Interviewer: The target is adenylyl-sulfate kinase from a Deltaproteobacteria bacterium.

Target sequence: MDVADAIAARLGVRRVPTETLDGRTPGIEALRGDGVAGRVAFVASTLARHGVATVVAVPADRRADREHARTLLERMIEVYVRSAGGVPRPGYEPPERPEVEIVAPEPGGVDRTLRTLEILKLLPPGGDTPYSEEEEREVLRRLKGFGYV

Starting minibinder: GPRPGQNPRLYRFYEKLGRELKREIEEFAAARRAAGDDEDAEKMSAEELLEMFKRVQTRAMAELEEEIRRQ

Co-folded model of the target and the binder:
């Protein structure tokens, strides 16, 4: 199970409506190329307005592209996954300040990612619902409209 | 089709977005060829691509939101 899938699964256990955007996403090829991080971030920001978190695993080699994506998102963390002793592929620019760095196959990298989200207050601690009863009804109505429930 | 756990409405939204983007890129290239431009006629500038993407994505999302409202 790759890191993005593991994070998405953990968010699902926490009852966070979550979508993964990766190479298996239909139509993803139309988003690729120079500026892909910004285009994916625009989709992610749109989904976030509807209460859907996004886990993005789409190659975006340029640091400038990923920094542009940060300006489009109110709340984002960058998870840099690398191999111990591995050399980055040509053209890839490693992030300078990722919120989380995972050296695969490091145990606990996914847990550290979830904890980082909690510390930044992007995910409530303990896995309980973050909503009042009234808020929960409205969230469920929107999620039903999307087909999550 | 959608993978286990994927939202079917969002899956269709991604399909529609990708299809419309591909169509608009092809139409842009065709219009440039008809105007007699050279090999680079099929390439959009970064600014052109971003504006086209925003228009297409916004339209596709609005259609999804309208579909949800009807339910």
């Amino acid at each position: 199970m790759d890191v993005a899938d593991a994070i998405a699964a953990r968010l699902g256990v926490r009852r966070v409506p979550t979508e993964t955007l990766d190479g298996r996403t239909p139509g993803i090829e139309a988003l690729r190329g120079d500026g892909v991080a910004g285009r994916v971030a625009f989709v992610a920001s749109t989904l976030a307005r509807h209460g859907v978190a996004t886990v993005v695993a789409v190659p975006a080699d340029r640091r400038a592209d990923r920094e542009h994506a940060r300006t489009l998102l109110e709340r984002m963390i960058e998870v840099y996954v690398r191999s111990a002793g591995g050399v980055p592929r040509p053209g890839y620019e490693p992030p300078e300040r990722p919120e989380v760095e995972i050296v695969a196959p490091e145990p606990g990298g996914v847990d550290r990612t979830l904890r980082t989200l909690e510390i930044l207050k992007l995910l409530p601690p303990g896995g309980d619902t973050p909503y009042s009863e009234e808020e929960e009804r409205e969230v469920l109505r929107r999620l039903k409209g999307f087909g999550y429930v | 089709g959608p993978r286990p756990g994927q939202n079917p409405r969002l899956y269709r939204f991604y399909e529609k977005l990708g299809r419309e983007l591909k169509r608009e890129i092809e139409e842009f290239a065709a219009a440039r060829r008809a105007a007699g431009d050279d090999e680079d006629a099929e390439k959009m500038s970064a600014e052109e691509l971003l504006e086209m993407f925003k228009r297409v994505q916004t339209r596709a999302m609005a259609e999804l939101e309208e579909e949800i409202r009807r339910q």

Designer: Every structure here, and every verdict on binding, is computed rather than measured.

Interviewer: In the binder, Arg9 and Ile68 both touch target Gly145 and Phe146, while Leu50 has no steady contact. After R9A/L50F/I68E, how well does it bind?

Designer: Probably better, and this becomes the parent sequence. Ala9 and Glu68 let go, but Phe50, on the binder's second helix, reaches target Gly38, Arg39, His68 and Leu72. Its larger ring plausibly fills space that leucine leaves open, though no change is tested alone.

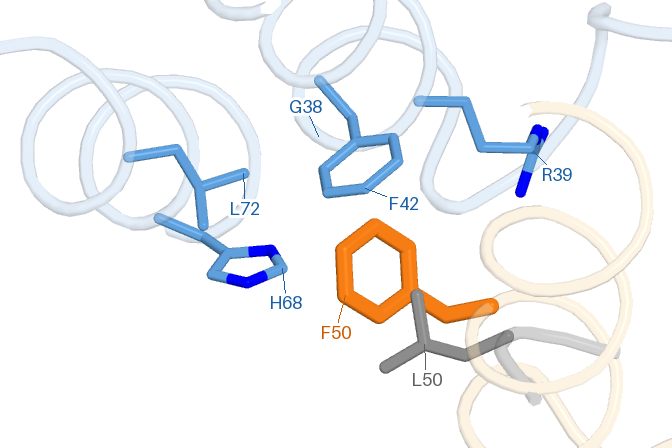
L50F beside target Gly38, Arg39, His68 and Leu72, with the old side chain gray, the new one orange and target residues blue. Here and below, any dashes link polar atoms that lie close in one sampled model; only those that persist from model to model count as bonds in the text.

Interviewer: Binder Leu10 lies against target Glu19 and Leu47, Glu15 against Pro26, and Phe53 against Leu31, Arg39, Phe42 and Val43. Is L10I/E15D/F53M a good or bad idea for binding?

Designer: Bad; predicted binding drops sharply, with no reliable placement on the target. Losing the ring from a largely hydrophobic patch is one possible cause.

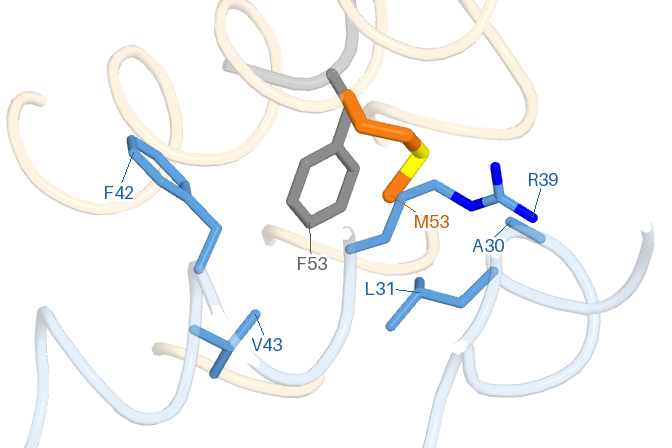
F53M laid onto the parent's pose, near target Leu31, Arg39, Phe42 and Val43.

Interviewer: F50H/F53N/K54Q replaces both those phenylalanines and binder Lys54, which rests on target Phe42. Enhancing, neutral or detrimental?

Designer: Strongly detrimental in the prediction, and no convincing complex forms. Smaller, polar side chains probably cover that surface poorly.

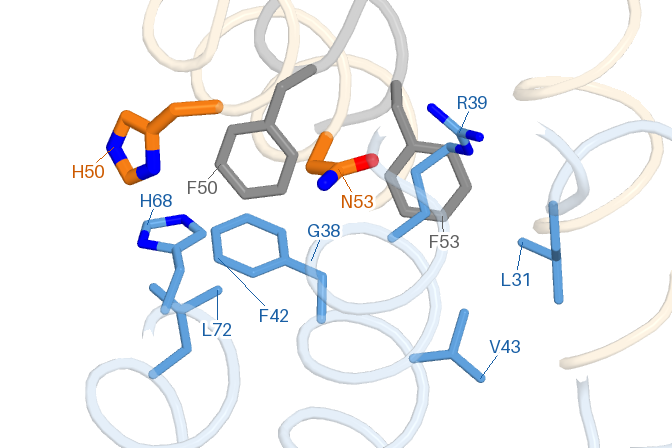
F53N and F50H among target Leu31, Arg39, Phe42, Val43 and Leu72.

Interviewer: Binder Ala46 only grazes target Asp34. How does it bind after A46E?

Designer: Probably better, so the parent sequence takes it on. Glu46 meets target Asp34 and Gly35 and forms a salt bridge with Arg62. That pairing seems to outweigh repulsion from the target's nearby Asp34 and Asp65.

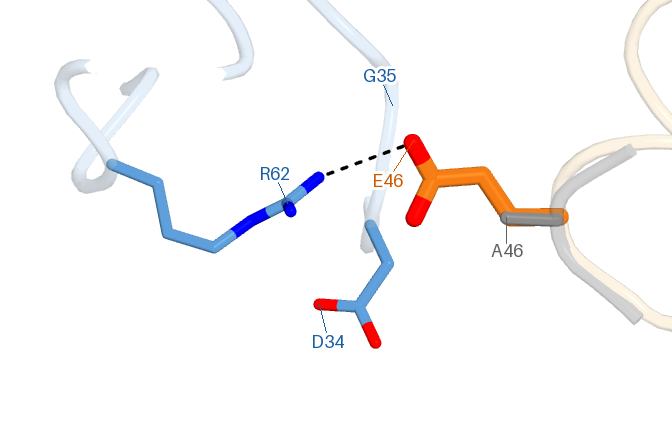
A46E with target Asp34, Gly35 and Arg62.

Interviewer: Binder Arg3 pairs with target Asp22 and touches Arg24, Lys54 meets Phe42, and Glu65 hydrogen-bonds to His50. Is R3K/K54M/E65K a good idea?

Designer: No, expected affinity falls steeply and the binder's position becomes uncertain. Lysine keeps arginine's charge but not its forked hydrogen-bonding tip, and position 65 reverses charge; either could matter.

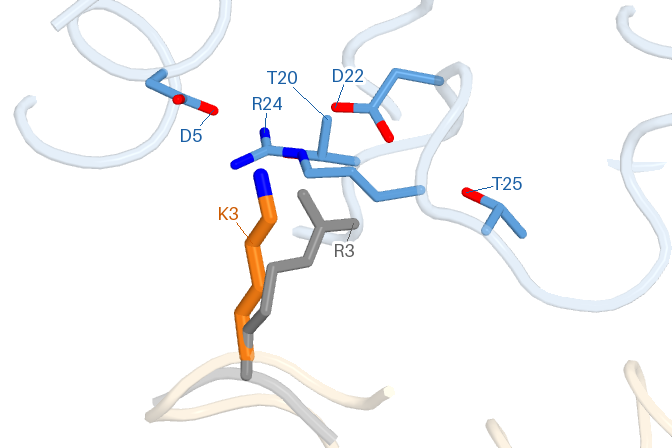
R3K laid onto the parent's pose, near target Asp22 and Arg24.

Interviewer: Binder Asn7 makes a backbone hydrogen bond to target Glu19. Tyr14 bonds to Glu19 too and touches Leu21, Thr25 and Pro26, while Gln57 touches Phe42 and bonds to Thr46. How would you classify N7S/Y14F/Q57F?

Designer: Enhancing, as modelled, and all three enter the parent sequence. Ser7 keeps the backbone bond. Phe14 and Phe57 give up their hydrogen bonds, keep their packing and both reach target Val43. I infer that this area prefers nonpolar cover, though the credit can't be divided.

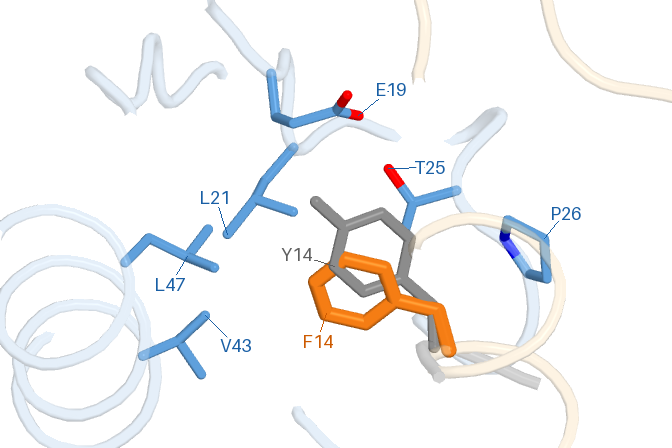
Y14F amid target Glu19, Leu21, Thr25, Pro26 and Val43.

Interviewer: R3Y/Q6M/F14R replaces that binder Phe14, the salt-bridging Arg3, and Gln6, which brushes target Glu19 and Thr20. How well does it bind?

Designer: Probably far less well; no trustworthy arrangement emerges. Tyrosine cannot form the salt bridge, and arginine would put charge beside target Leu21 and Val43.

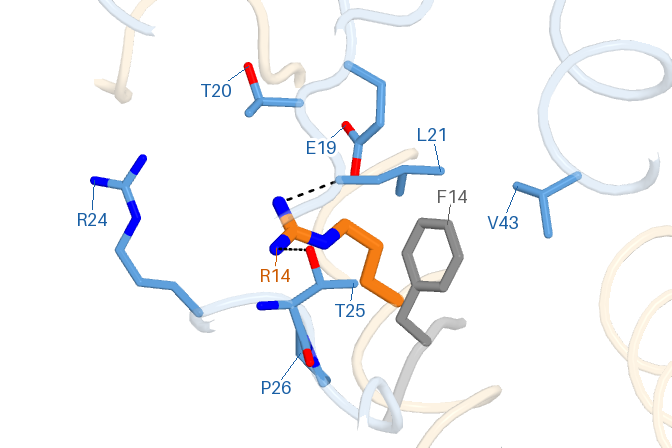
F14R near target Glu19, Leu21, Pro26 and Val43.

Interviewer: Binder Gly18 skims target Gly27 and Ala30, Ile25 has no steady partner, and Leu49 leans on Arg39. G18A/I25Y/L49K: good idea or bad?

Designer: Bad, with a large predicted loss. Ala18 grazes target Pro26 and Gly27, while Tyr25 and Lys49 hold nothing steadily. Binder Glu46 swaps target Arg62 for Arg39, suggesting a local disturbance.

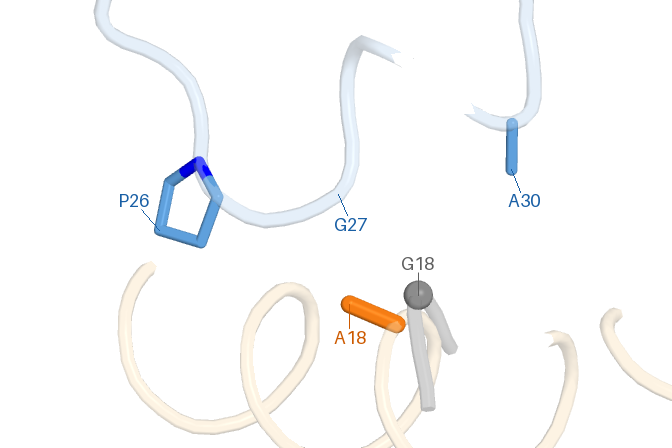
G18A beside target Pro26, Gly27 and Ala30.

Interviewer: Q6A/K54R/E65A alters the binder residues facing target Glu19 and Thr20, Phe42, and His50, respectively. Which category?

Designer: Markedly detrimental, by prediction, with no dependable binding position. Alanine cannot keep the hydrogen bond to target His50, but the cause remains unresolved.

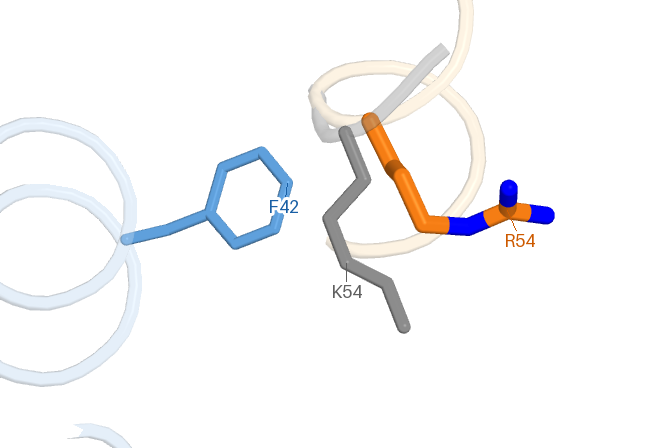
K54R next to target Phe42.

Interviewer: E46A/F50L/F57Q restores three starting residues, where the binder now touches target Arg62, the Leu72 patch, and Phe42, Val43 and Thr46. How does binding fare?

Designer: Probably much worse. Ala46 and Leu50 have no lasting contacts, and Gln57 regains its bond to target Thr46 but loses Val43. That supports the combined value of the salt bridge and two rings.

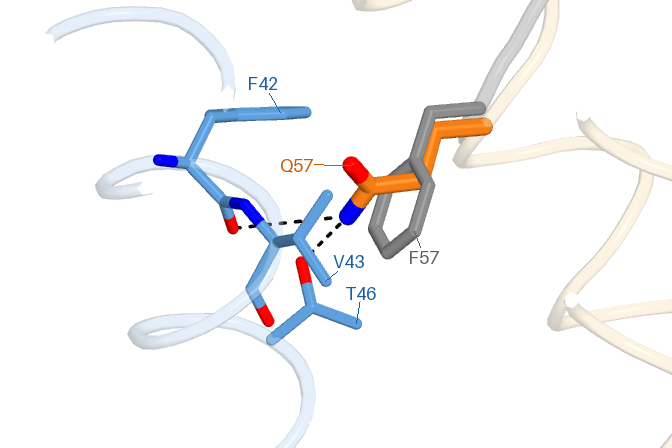
F57Q with target Phe42, Val43 and Thr46.

Interviewer: Binder Ser7 holds target Glu19 through the backbone, Phe50 covers the Leu72 patch, and Met61 touches Thr46. Is S7H/F50I/M61N a good move?

Designer: A bad one; computed binding falls heavily and the docking is unreliable. Isoleucine may lack the ring's reach, as leucine does, but the other changes could contribute.

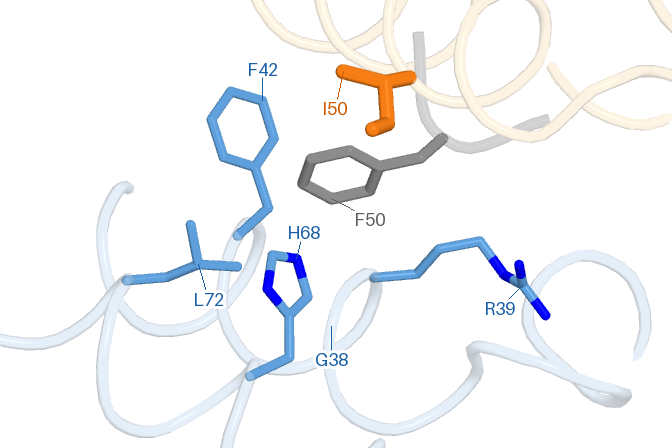
F50I facing target Gly38, Arg39, His68 and Leu72.

Interviewer: Take L49K alone, where the binder's leucine rests on target Arg39. Does it enhance, preserve or impair binding?

Designer: It is predicted to impair it. Lys49 only brushes target Asp34 and Arg39. It likely trades useful packing for a positive charge beside another.

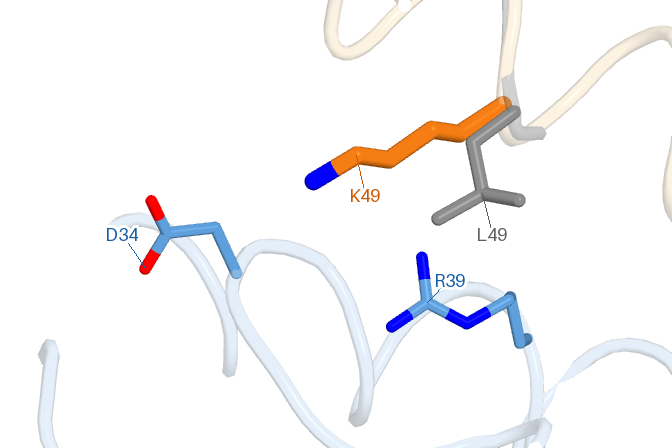
L49K near target Asp34 and Arg39.

Interviewer: And how well does it bind after G18A alone, where the binder's first helix passes target Gly27 and Ala30?

Designer: Probably far less well. Ala18 just grazes target Gly27, and the contacts don't explain so large a loss. Perhaps even a methyl group is too bulky here.

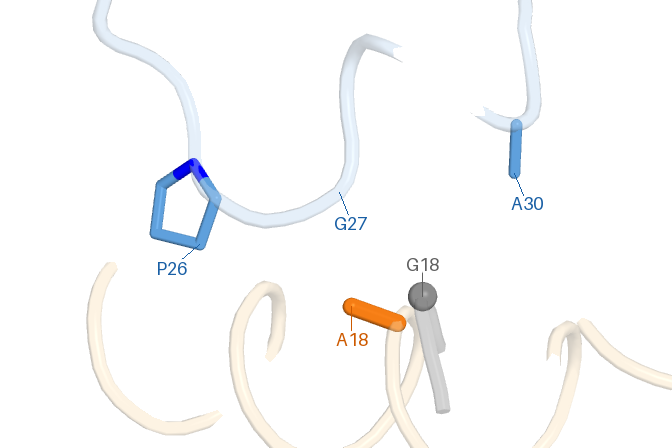
G18A opposite target Pro26, Gly27 and Ala30.

Interviewer: Binder Gln6 lightly touches target Glu19 and Thr20. Is Q6N a good or bad idea?

Designer: Neither, really; predicted binding holds steady, and the parent keeps Gln6. Asn6 hydrogen-bonds to target Glu19 and the Thr20 backbone, but such bonds may merely replace ones to water.

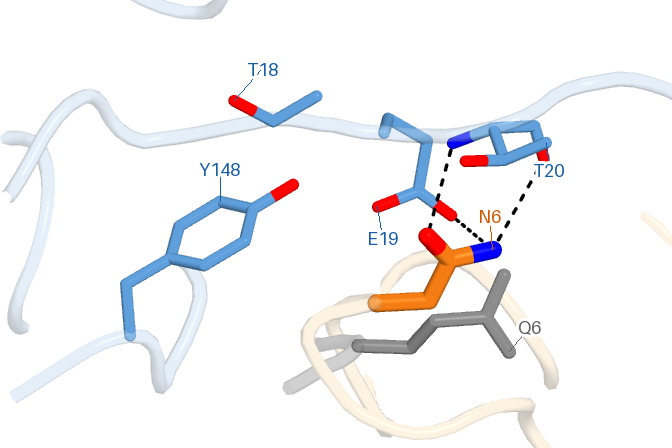
Q6N alongside target Glu19 and Thr20.

Interviewer: S7K/F53Y/K54F alters the binder's backbone link to target Glu19, its ring among Leu31, Arg39, Phe42 and Val43, and its lysine on Phe42. Your classification?

Designer: Detrimental, in the model. The binder shifts: Lys7 leaves target Glu19 for Pro17, Tyr53 leaves Arg39 and Phe42 for Gly27 and Ala30, and Phe54 stays on Phe42. Its first helix also loses some packing. The added hydroxyl may fit poorly, though it isn't tested separately.

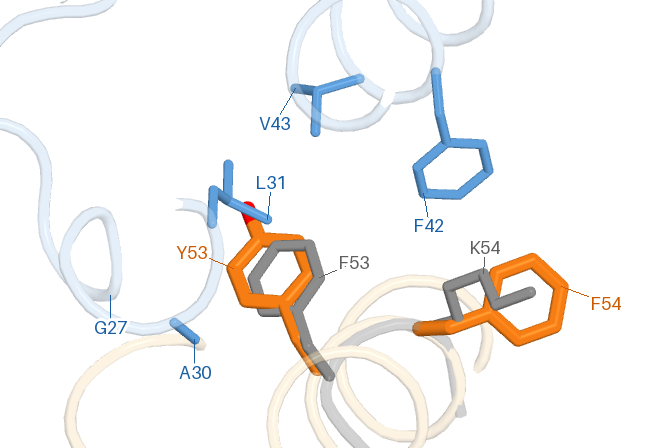
F53Y and K54F near target Ala30, Leu31, Phe42 and Val43, with the old binder laid onto the new pose.

Interviewer: Binder Phe14 and Phe57 share target Val43, and Phe50 covers the Leu72 patch. How well does it bind after F14Y/F50W/F57Y?

Designer: Probably much less well. Tyr14 regains the bond to target Glu19, Trp50 adds Phe42, and Tyr57 keeps the same partners, but binder positions 14 and 53 both lose Val43. Bulkier, more polar rings may disturb a close fit.

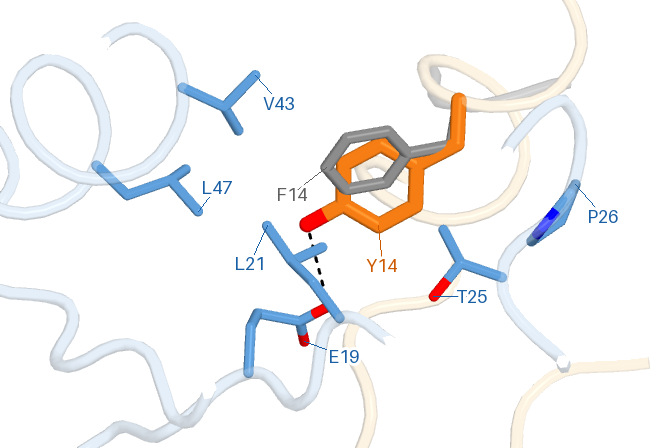
F14Y among target Glu19, Leu21, Pro26 and Val43.

Interviewer: Binder Ser7 bonds to target Glu19, Leu10 touches Glu19 and Leu47, and Glu15 touches Pro26. Good idea or bad: S7V/L10F/E15Q?

Designer: Bad; expected affinity drops a long way. Yet those contacts persist and Phe10 adds target Val52, so the contacts don't account for it.

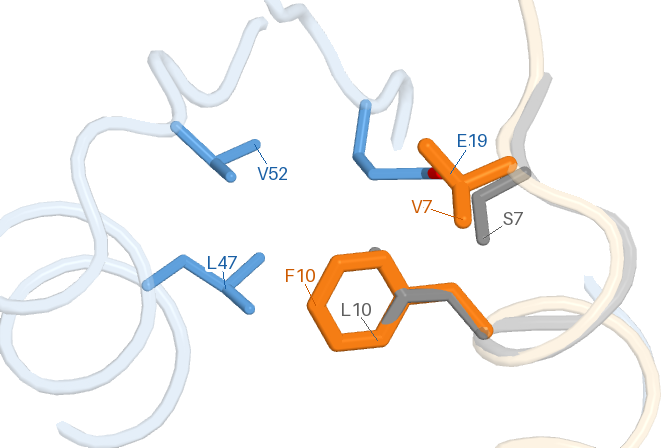
L10F and S7V near target Glu19, Leu47 and Val52.

Interviewer: Which design comes out best overall?

Designer: The one carrying N7S/R9A/Y14F/A46E/L50F/Q57F/I68E, predicted to bind far better than the start, with a confidently modelled interface.

Final sequence: GPRPGQSPALYRFFEKLGRELKREIEEFAAARRAAGDDEDAEKMSEEELFEMFKRVFTRAMAELEEEERRQ

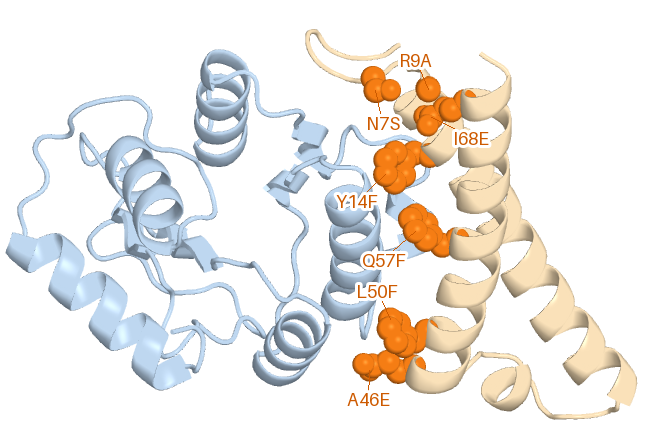
The final complex, with the target pale blue, the binder pale orange and side chains that differ from the start as orange spheres.

Interviewer: What does this target want from a binder?

Designer: The predictions favor phenylalanines at binder positions 14, 53 and 57 around target Val43, and at 50 against His68 and Leu72. They favor glutamate at 46 for target Arg62, leucine at 49 against Arg39, and glycine rather than alanine at 18. The best design also keeps Arg3 for target Asp22, Ser7's backbone bond to Glu19, Leu10 on Leu47, Lys54 on Phe42 and Glu65 on His50, although none is tested alone.

The predictions argue against positive charge at binder position 49 and, from grouped changes only, against making those four rings smaller, bulkier or more polar. Extra hydrogen bonds or contacts do not by themselves improve predicted binding.